Minibinder design against a fungal peptidyl-tRNA hydrolase

The target is peptidyl-tRNA hydrolase from Sordariomycetes.

Target sequence: MITPFSGHFALSALQKMFPQEHPPFTSQRFGRKATLASVGRKYVLLQCPTLMNVSGPWVAAAWKGMLADEGLKPPQLPLILVHDDLEEDPGVVKIKKWSSSHRGHNGVKSTHASLVAAQYPGALWARITIGIGRPDARDRTTVSDHVLRKMTQMEKSTIQDQSAPALFQALLNLERSWS

Starting binder sequence: RRFFDGNGGGNFIIMDWGIDVALITDEKFMAFDRNDKYQLLAEMADFVGETLTREEFDAMSDEEWLALFRRLKRKLV

Predicted complex (target, then binder):
Amino acid sequence: MITPFSGHFALSALQKMFPQEHPPFTSQRFGRKATLASVGRKYVLLQCPTLMNVSGPWVAAAWKGMLADEGLKPPQLPLILVHDDLEEDPGVVKIKKWSSSHRGHNGVKSTHASLVAAQYPGALWARITIGIGRPDARDRTTVSDHVLRKMTQMEKSTIQDQSAPALFQALLNLERSWS
Amino acid sequence: RRFFDGNGGGNFIIMDWGIDVALITDEKFMAFDRNDKYQLLAEMADFVGETLTREEFDAMSDEEWLALFRRLKRKLV
């Protein structure tokens, strides 16, 4: 199985951080696709089931589908996308505005094309980045190897011990800012 | 405050992303093991409305695998 970048691992680590036991990830249907999901009372964690380049339609379908299924309006269901960032040191978590530059991240690019803010006034959308660092050499092959590499045990520990707590704090900060 | 009330079910959808095909070079693709090559090509084919069975994949040469990867990548990127 081709291993995705640290995002899936970070969501798994986040799932274990909540004060109440959050459900384990199981296969459930979101956006018309089988999706590994942890559906809690307050948080619904989804591991994107598609290739990053075509994820936008799935992201949009999952968010809109849940609005419809739950009888919610856009401001009632904040959407947060967690993704890697080559420009931040490994494990560093930052909140980004939804509309800030995708900086070549094709998942963000695809999602921006599918979820246009003007069509959903009042929607509470945000991005949270997890740094993975940038290799010294900037050629395409070196960047590809860096992004696609298997995480070392030290990198896994960084995600579990540093990034997951920071991600949980970022969620609390977003909640406060959207209040 | 209503959208963070917590009484009506999940209040946040938090998502990540899978693999970015634009970052996979020809060389990296050809270095994947056999099963990873199949899984990637089959997933790429599915997104463009095609089907690649394991039997079809197993009958292909390395050159045919790479040609298929390049063709599917152009449609996705």
């Amino acid at each position: 199985m081709i291993t995705p970048f640290s995002g899936h691992f970070a969501l798994s680590a986040l799932q274990k951080m909540f004060p109440q036991e959050h459900p384990p990830f199981t296969s459930q249907r979101f956006g018309r696709k089988a999706t590994l999901a942890s559906v809690g009372r307050k948080y619904v964690l989804l591991q994107c089931p598609t290739l990053m380049n075509v994820s936008g339609p799935w992201v949009a379908a999952a968010w809109k589908g849940m609005l419809a299924d739950e009888g919610l309006k856009p401001p009632q269901l904040p959407l947060i996308l967690v993704h890697d960032d080559l420009e931040e040191d490994p494990g560093v978590v930052k909140i980004k505005k939804w509309s800030s530059s995708h900086r070549g991240h094709n998942g963000v690019k695809s999602t921006h094309a599918s979820l246009v803010a003007a069509q959903y006034p009042g929607a509470l959308w945000a991005r949270i980045t997890i740094g993975i660092g940038r290799p010294d050499a900037r050629d395409r092959t070196t960047v590809s190897d860096h992004v696609l590499r298997k995480m070392t045990q030290m990198e896994k520990s960084t995600i579990q011990d540093q990034s997951a707590p920071a991600l949980f704090q970022a969620l609390l900060n977003l909640e406060r800012s959207w209040s | 405050r209503r959208f963070f009330d917590g009484n009506g079910g999940g209040n946040f959808i938090i998502m990540d992303w899978g693999i970015d095909v634009a970052l996979i070079t020809d060389e990296k693709f050809m270095a994947f093991d056999r099963n990873d090559k199949y899984q990637l090509l089959a997933e790429m084919a599915d997104f463009v409305g095609e089907t690649l069975t394991r039997e079809e994949f197993d009958a292909m040469s390395d050159e045919e695998w790479l040609a298929l990867f390049r063709r599917l990548k152009r449609k996705l990127v």

All structures and binding changes here are computed predictions, unconfirmed by measurement.

The first candidate, Asn7Lys + Asp20Leu, is predicted to lose affinity for the target. Both changes sit in binder loops. Neither this candidate nor the starting design can be placed reliably on the target, so contacts cannot explain the loss.

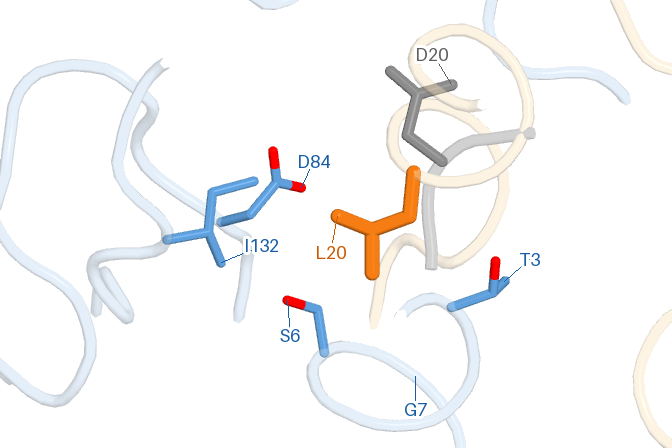
Asp20Leu near target Ser6, Gly7 and Asp84, with the old binder laid onto the new pose, the old side chain gray, the new one orange and target residues blue. Only one of the repeated predictions is pictured each time, with dashes for its possible hydrogen bonds; the description keeps to bonds found in a majority of the models.

When Asn11Leu + Phe12Asn + Ile19Ala + Ile24Gln is introduced into the parent sequence, predicted binding weakens. The binder's strand loses an aromatic ring at position 12 and its loops lose two isoleucines, but with the pose still uncertain, the cause is unknown.

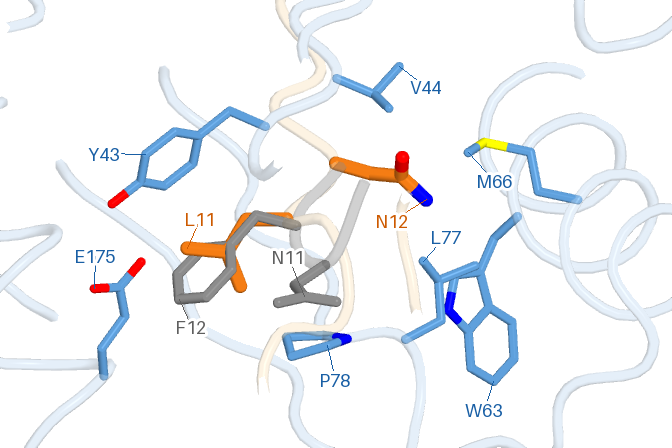
Phe12Asn and Asn11Leu near target Tyr43, Val44, Leu77 and Pro78.

Against the parent sequence, Phe12Tyr + Ala22Ser wins on predicted affinity. A defined pose now emerges. Binder Tyr12 pairs its backbone with target Lys42 and Val44 and rests against Lys42, Tyr43, Pro78, Glu175 and Trp178, a partly polar patch that plausibly suits a ring bearing a hydroxyl. In the binder's loop, Ser22 hydrogen bonds to target Asn53 and Asn106, as an alanine side chain cannot, and makes a backbone hydrogen bond to target Arg140. Either change may be responsible, and both are kept.

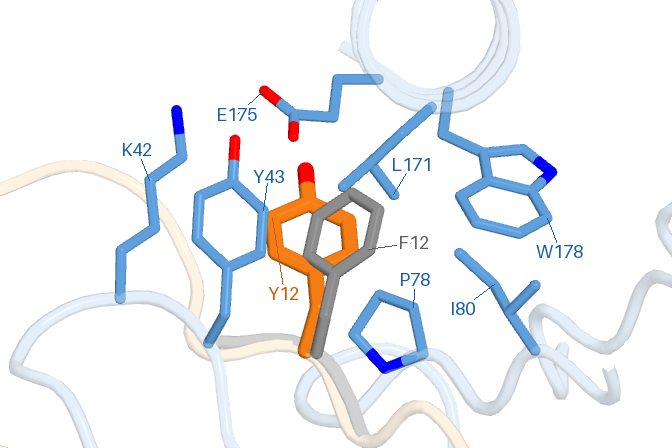
Phe12Tyr among target Lys42, Tyr43, Pro78, Glu175 and Trp178.

The expectation is that Arg2Glu + Asp20Glu + Ile24Met + Asp33Ile greatly weakens binding. The candidate has no dependable pose. In the parent's loops, Arg2 and Ile24 only graze the target, while Asp20 hydrogen bonds to target Asn53 and Asn106, and Asp33 forms a salt bridge with target Lys150. Lengthening one acid or removing the other is a plausible cause.

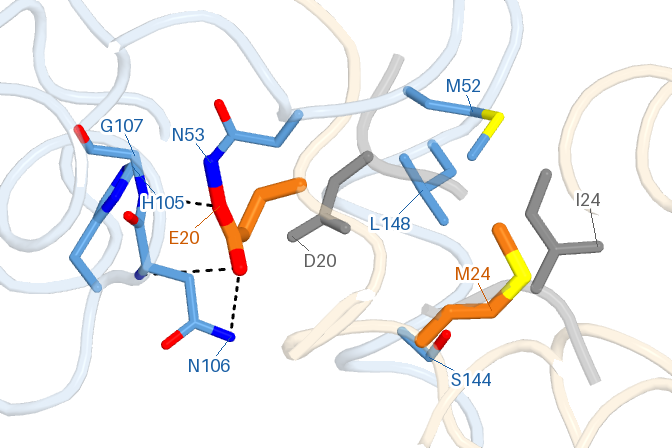
Asp20Glu and Ile24Met near target Asn53, Asn106, Ser144 and Leu148.

The Ile13Val + Trp17Phe candidate is predicted to gain affinity. Strand residue Val13 keeps isoleucine's backbone pairing and its contacts with target Leu46, Met66, Leu77 and Leu79, but no longer reaches Trp63. In the binder's loop, Phe17 occupies the same pocket as tryptophan, lined by target Met52, Ser55, Leu81, His83, His105, Gly107 and Val108, giving up a contact with Cys48 and a hydrogen bond to Ser55. Between them, binder Met15 exchanges target Leu81 for Ala62 and Trp63. The smaller side chains may seat the strand better, and both enter the parent sequence.

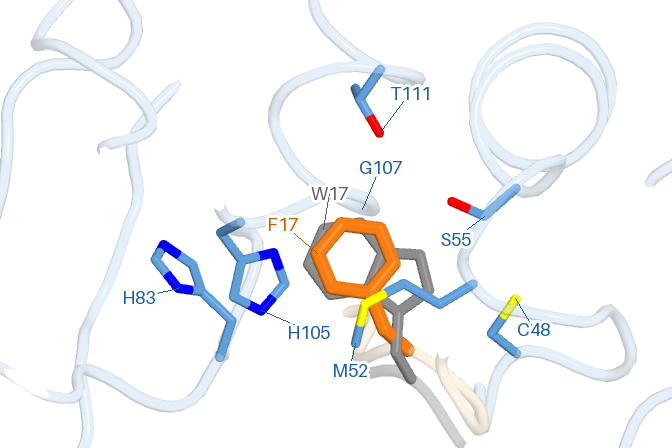
Trp17Phe among target Met52, Ser55, His83 and His105.

With Phe17Gln + Gly18Ile in the parent sequence, modelled binding is much weaker. The pose becomes uncertain. Glutamine offers a polar amide to a pocket that held a nonpolar ring, and isoleucine may crowd the loop where glycine skims target His8, Cys48, Thr50 and Met52.

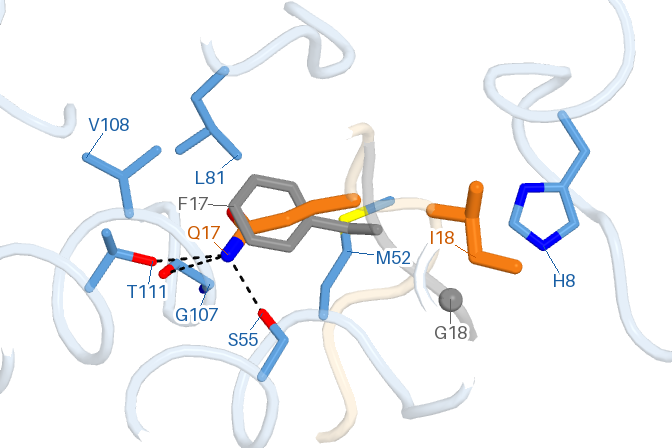
Phe17Gln and Gly18Ile near target His8, Met52, Ser55 and Leu81.

Against the parent sequence, Arg2Lys + Phe17Ala + Glu43Gln loses on computed affinity. Binder Ala17 touches target Met52 and makes a backbone hydrogen bond to Ser55, but leaves most of the pocket empty, which probably costs the most. Binder Lys2 and helix residue Gln43 now only brush target Glu70 and Leu51, respectively, and binder Asp20 loses its hydrogen bond to target Asn53.

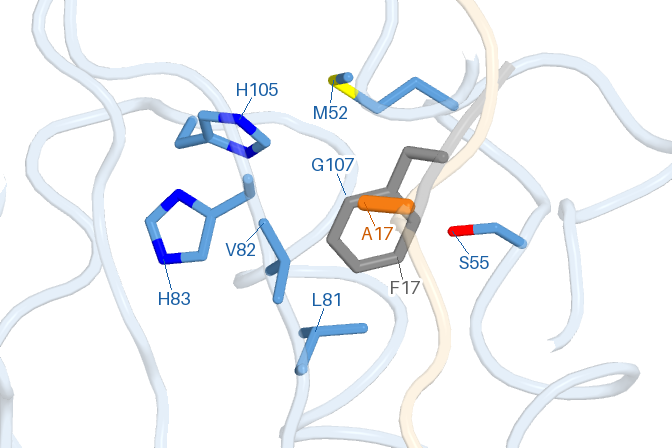
Phe17Ala among target Met52, Ser55, Leu81 and His83.

The prediction is that Phe3Leu + Phe4Gln + Asp16Glu + Met44Val weakens binding. The two loop phenylalanines cover hydrophobic target residues Phe30, Val39, Val44, Met66, Leu72 and Leu77, and their replacements leave all of these. On the strand, the longer Glu16 trades hydrogen bonds with target His8 for bonds to the backbone of Ala10 and Leu11. Helix residue Val44 still meets target Leu51. The lost aromatic burial is a likely, though unisolated, cause.

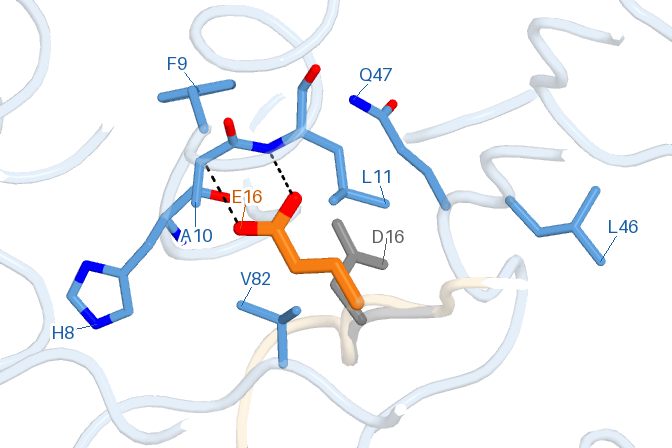
Asp16Glu near target His8, Ala10, Leu11 and Leu46.

The Phe4Leu + Phe32Glu candidate is expected to keep about the affinity of the parent sequence. Binder Leu4 holds target Leu72 but loses Glu70 and Leu77. In another loop, binder Glu32 keeps contact with target Ile2 and adds hydrogen bonds to the backbone of Met1 and Ile2. The effects may cancel, and neither change is kept.

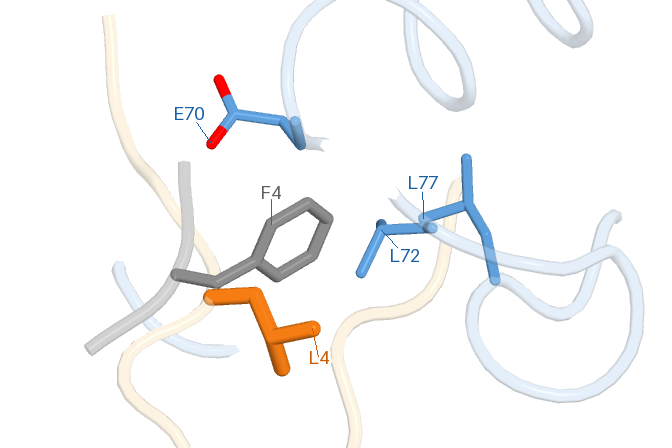
Phe4Leu beside target Glu70, Leu72 and Leu77.

When Phe17Lys + Ile19Val + Leu23Phe is introduced, predicted binding falls sharply. No reliable pose remains. Burying a charge in the phenylalanine's pocket is probably costly, although the other loop changes may disturb the contacts of binder Ile19 with target Ile2 and Leu148, and of binder Leu23 with target Val147.

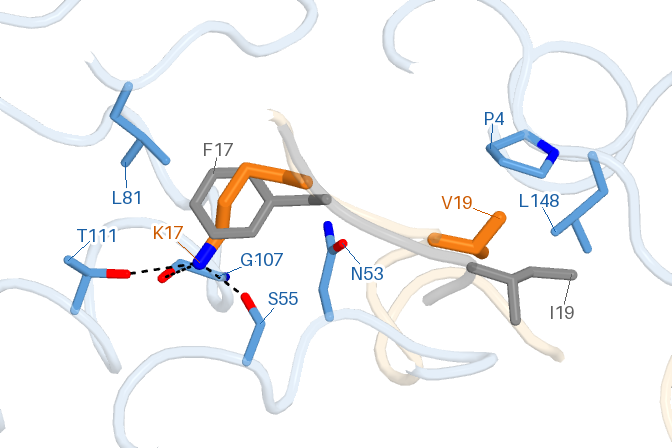
Phe17Lys and Ile19Val near target Pro4, Ser55, Leu81 and Leu148.

Against the parent sequence, Arg1Ala + Asp20Ile loses heavily on predicted affinity. Its placement is also uncertain. Alanine removes the long side chain lying against target Glu70. Perhaps more importantly, isoleucine's side chain cannot replace the hydrogen bonds from binder Asp20 to target Asn53 and Asn106.

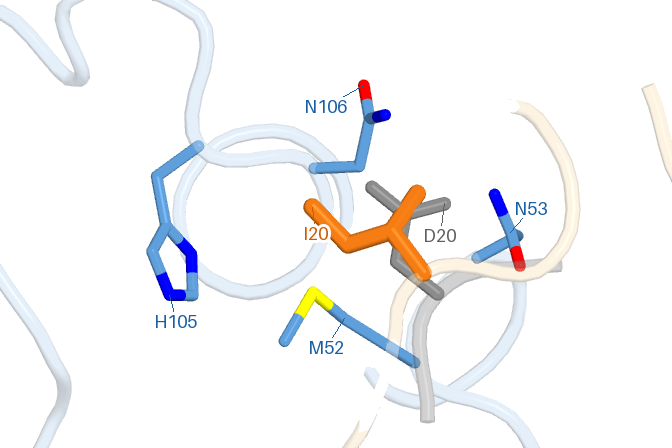
Asp20Ile near target Met52, Asn53, His105 and Asn106, with the candidate laid onto the earlier design's pose.

The expectation is that Phe3Tyr + Phe47Asp + Leu76Ile greatly strengthens binding. Helix residue Asp47 keeps phenylalanine's contacts with target Thr50 and Val54, and adds a salt bridge to Lys33 and a hydrogen bond to the backbone of Leu51. Neighboring binder Asp46 also pairs with that lysine, so charge complementarity may drive the gain. Binder Ile76, in the last helix, settles against target Asn53, which leucine only grazes. Binder Tyr3 holds no consistent contact in this model, unlike Phe3, so its part is unexplained. All three changes are carried forward.

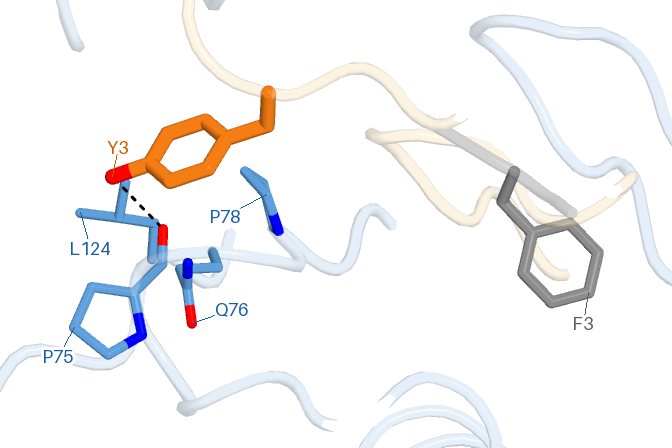
Phe3Tyr with target Pro75, Gln76, Pro78 and Leu124, the old binder laid onto the new pose.

The Tyr12Leu + Asp20Asn candidate is predicted to lose affinity. Binder Leu12 preserves the backbone pairing and picks up target Ile80, but loses packing against Lys42 and Trp178. Binder Asn20 keeps aspartate's hydrogen bond partners without its charge. The missing ring, the missing charge or both could account for the loss.

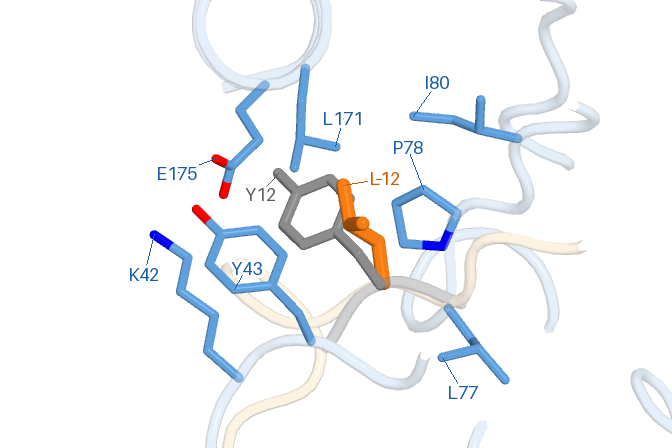
Tyr12Leu among target Lys42, Tyr43, Pro78 and Ile80.

When Gly9Asp + Asn11Gly + Ile14Gly + Asp16Ser is introduced, modelled binding improves. In the binder's loop, Asp9 only skims target Gln76, while Gly11 gains a backbone hydrogen bond to it. On the strand, Gly14 keeps its backbone pairing but gives up packing against target Tyr43, Leu45 and Ile80. Binder Ser16 retains a hydrogen bond to target His8 and pairs its backbone with Cys48 as well as Leu46. Binder Arg1 also gains hydrogen bonds to target Gln28 and Arg29. The added bonds may outweigh the lost packing, and all four changes are kept.

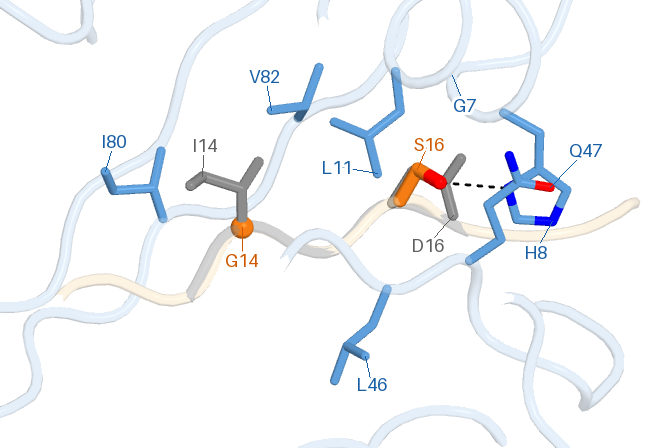
Asp16Ser and Ile14Gly near target His8, Leu11, Leu46 and Ile80.

Against the parent sequence, Val13Ile + Ser16Tyr + Phe17Lys + Gly18Arg loses by a wide margin on computed affinity. It cannot be placed with confidence. Isoleucine at binder position 13 has already supported a defined pose, so the likelier causes are the lysine at the pocket and the bulky residues on either side of it.

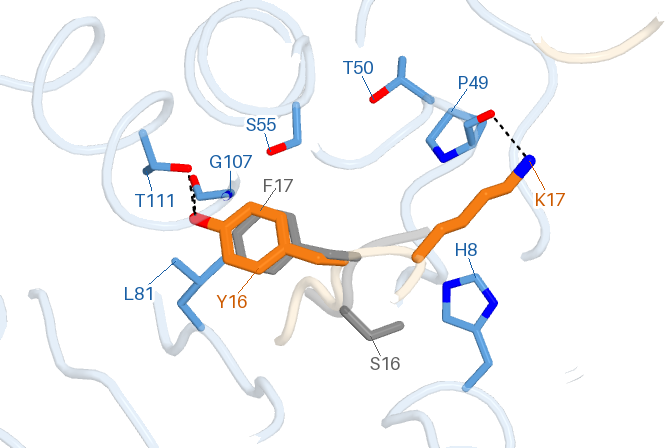
Ser16Tyr and Phe17Lys near target His8, Thr50, Ser55 and Leu81.

The prediction is that Arg2Lys + Met15Ile leaves binding essentially unchanged. Binder Lys2 swaps a salt bridge with target Glu70 for a backbone hydrogen bond and a contact with Asp69. Strand residue Ile15 loses target Trp63 but keeps Leu46, Trp58, Val59 and Leu79 along with its backbone pairing, which appears to be enough. The parent sequence stays as it is.

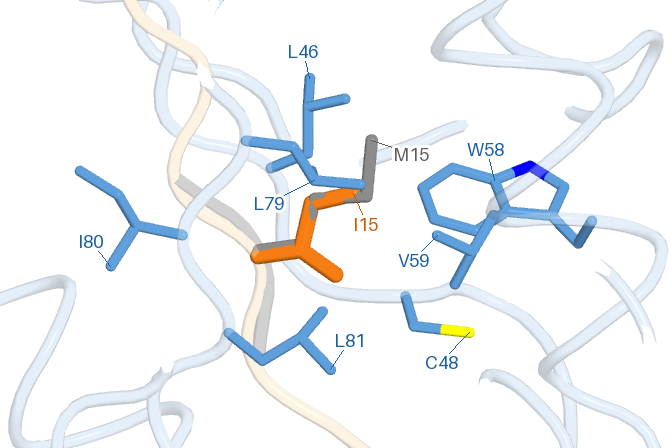
Met15Ile among target Leu46, Trp58, Val59 and Leu79.

The best design carries Phe3Tyr + Gly9Asp + Asn11Gly + Phe12Tyr + Ile13Val + Ile14Gly + Asp16Ser + Trp17Phe + Ala22Ser + Phe47Asp + Leu76Ile. It is predicted to bind far better than the start, with a confidently modelled interface.

Final binder sequence: RRYFDGNGDGGYVGMSFGIDVSLITDEKFMAFDRNDKYQLLAEMADDVGETLTREEFDAMSDEEWLALFRRLKRKIV

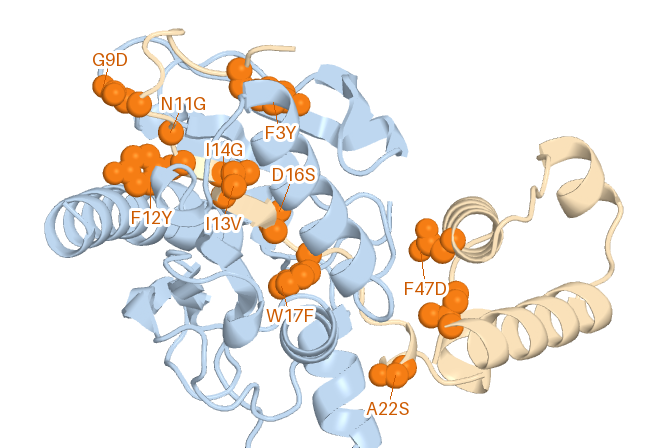
The final complex, with the target pale blue, the binder pale orange and side chains that differ from the start as orange spheres.

The predictions favor a binder whose strand, at positions 12 to 16, pairs with target strands on both sides. Its preferred side chains are tyrosine at 12, valine at 13, methionine or isoleucine at 15 and a small polar residue at 16, with glycine tolerated at 14. In the following loop, they favor phenylalanine at 17 for the pocket around target Met52 and Leu81, glycine at 18, and aspartate at 20 and serine at 22 near target Asn53 and Asn106. Acids at binder positions 46 and 47 complement target Lys33, and in the final model aromatics at 3 and 4 cover the surface around target Met66.

The predictions disfavor polar, charged or very small residues at binder position 17, bulk at 16 or 18, replacing Asp20, and removing the ring at 12 or both rings at 3 and 4. Every candidate combines several changes, so each of these preferences remains an inference.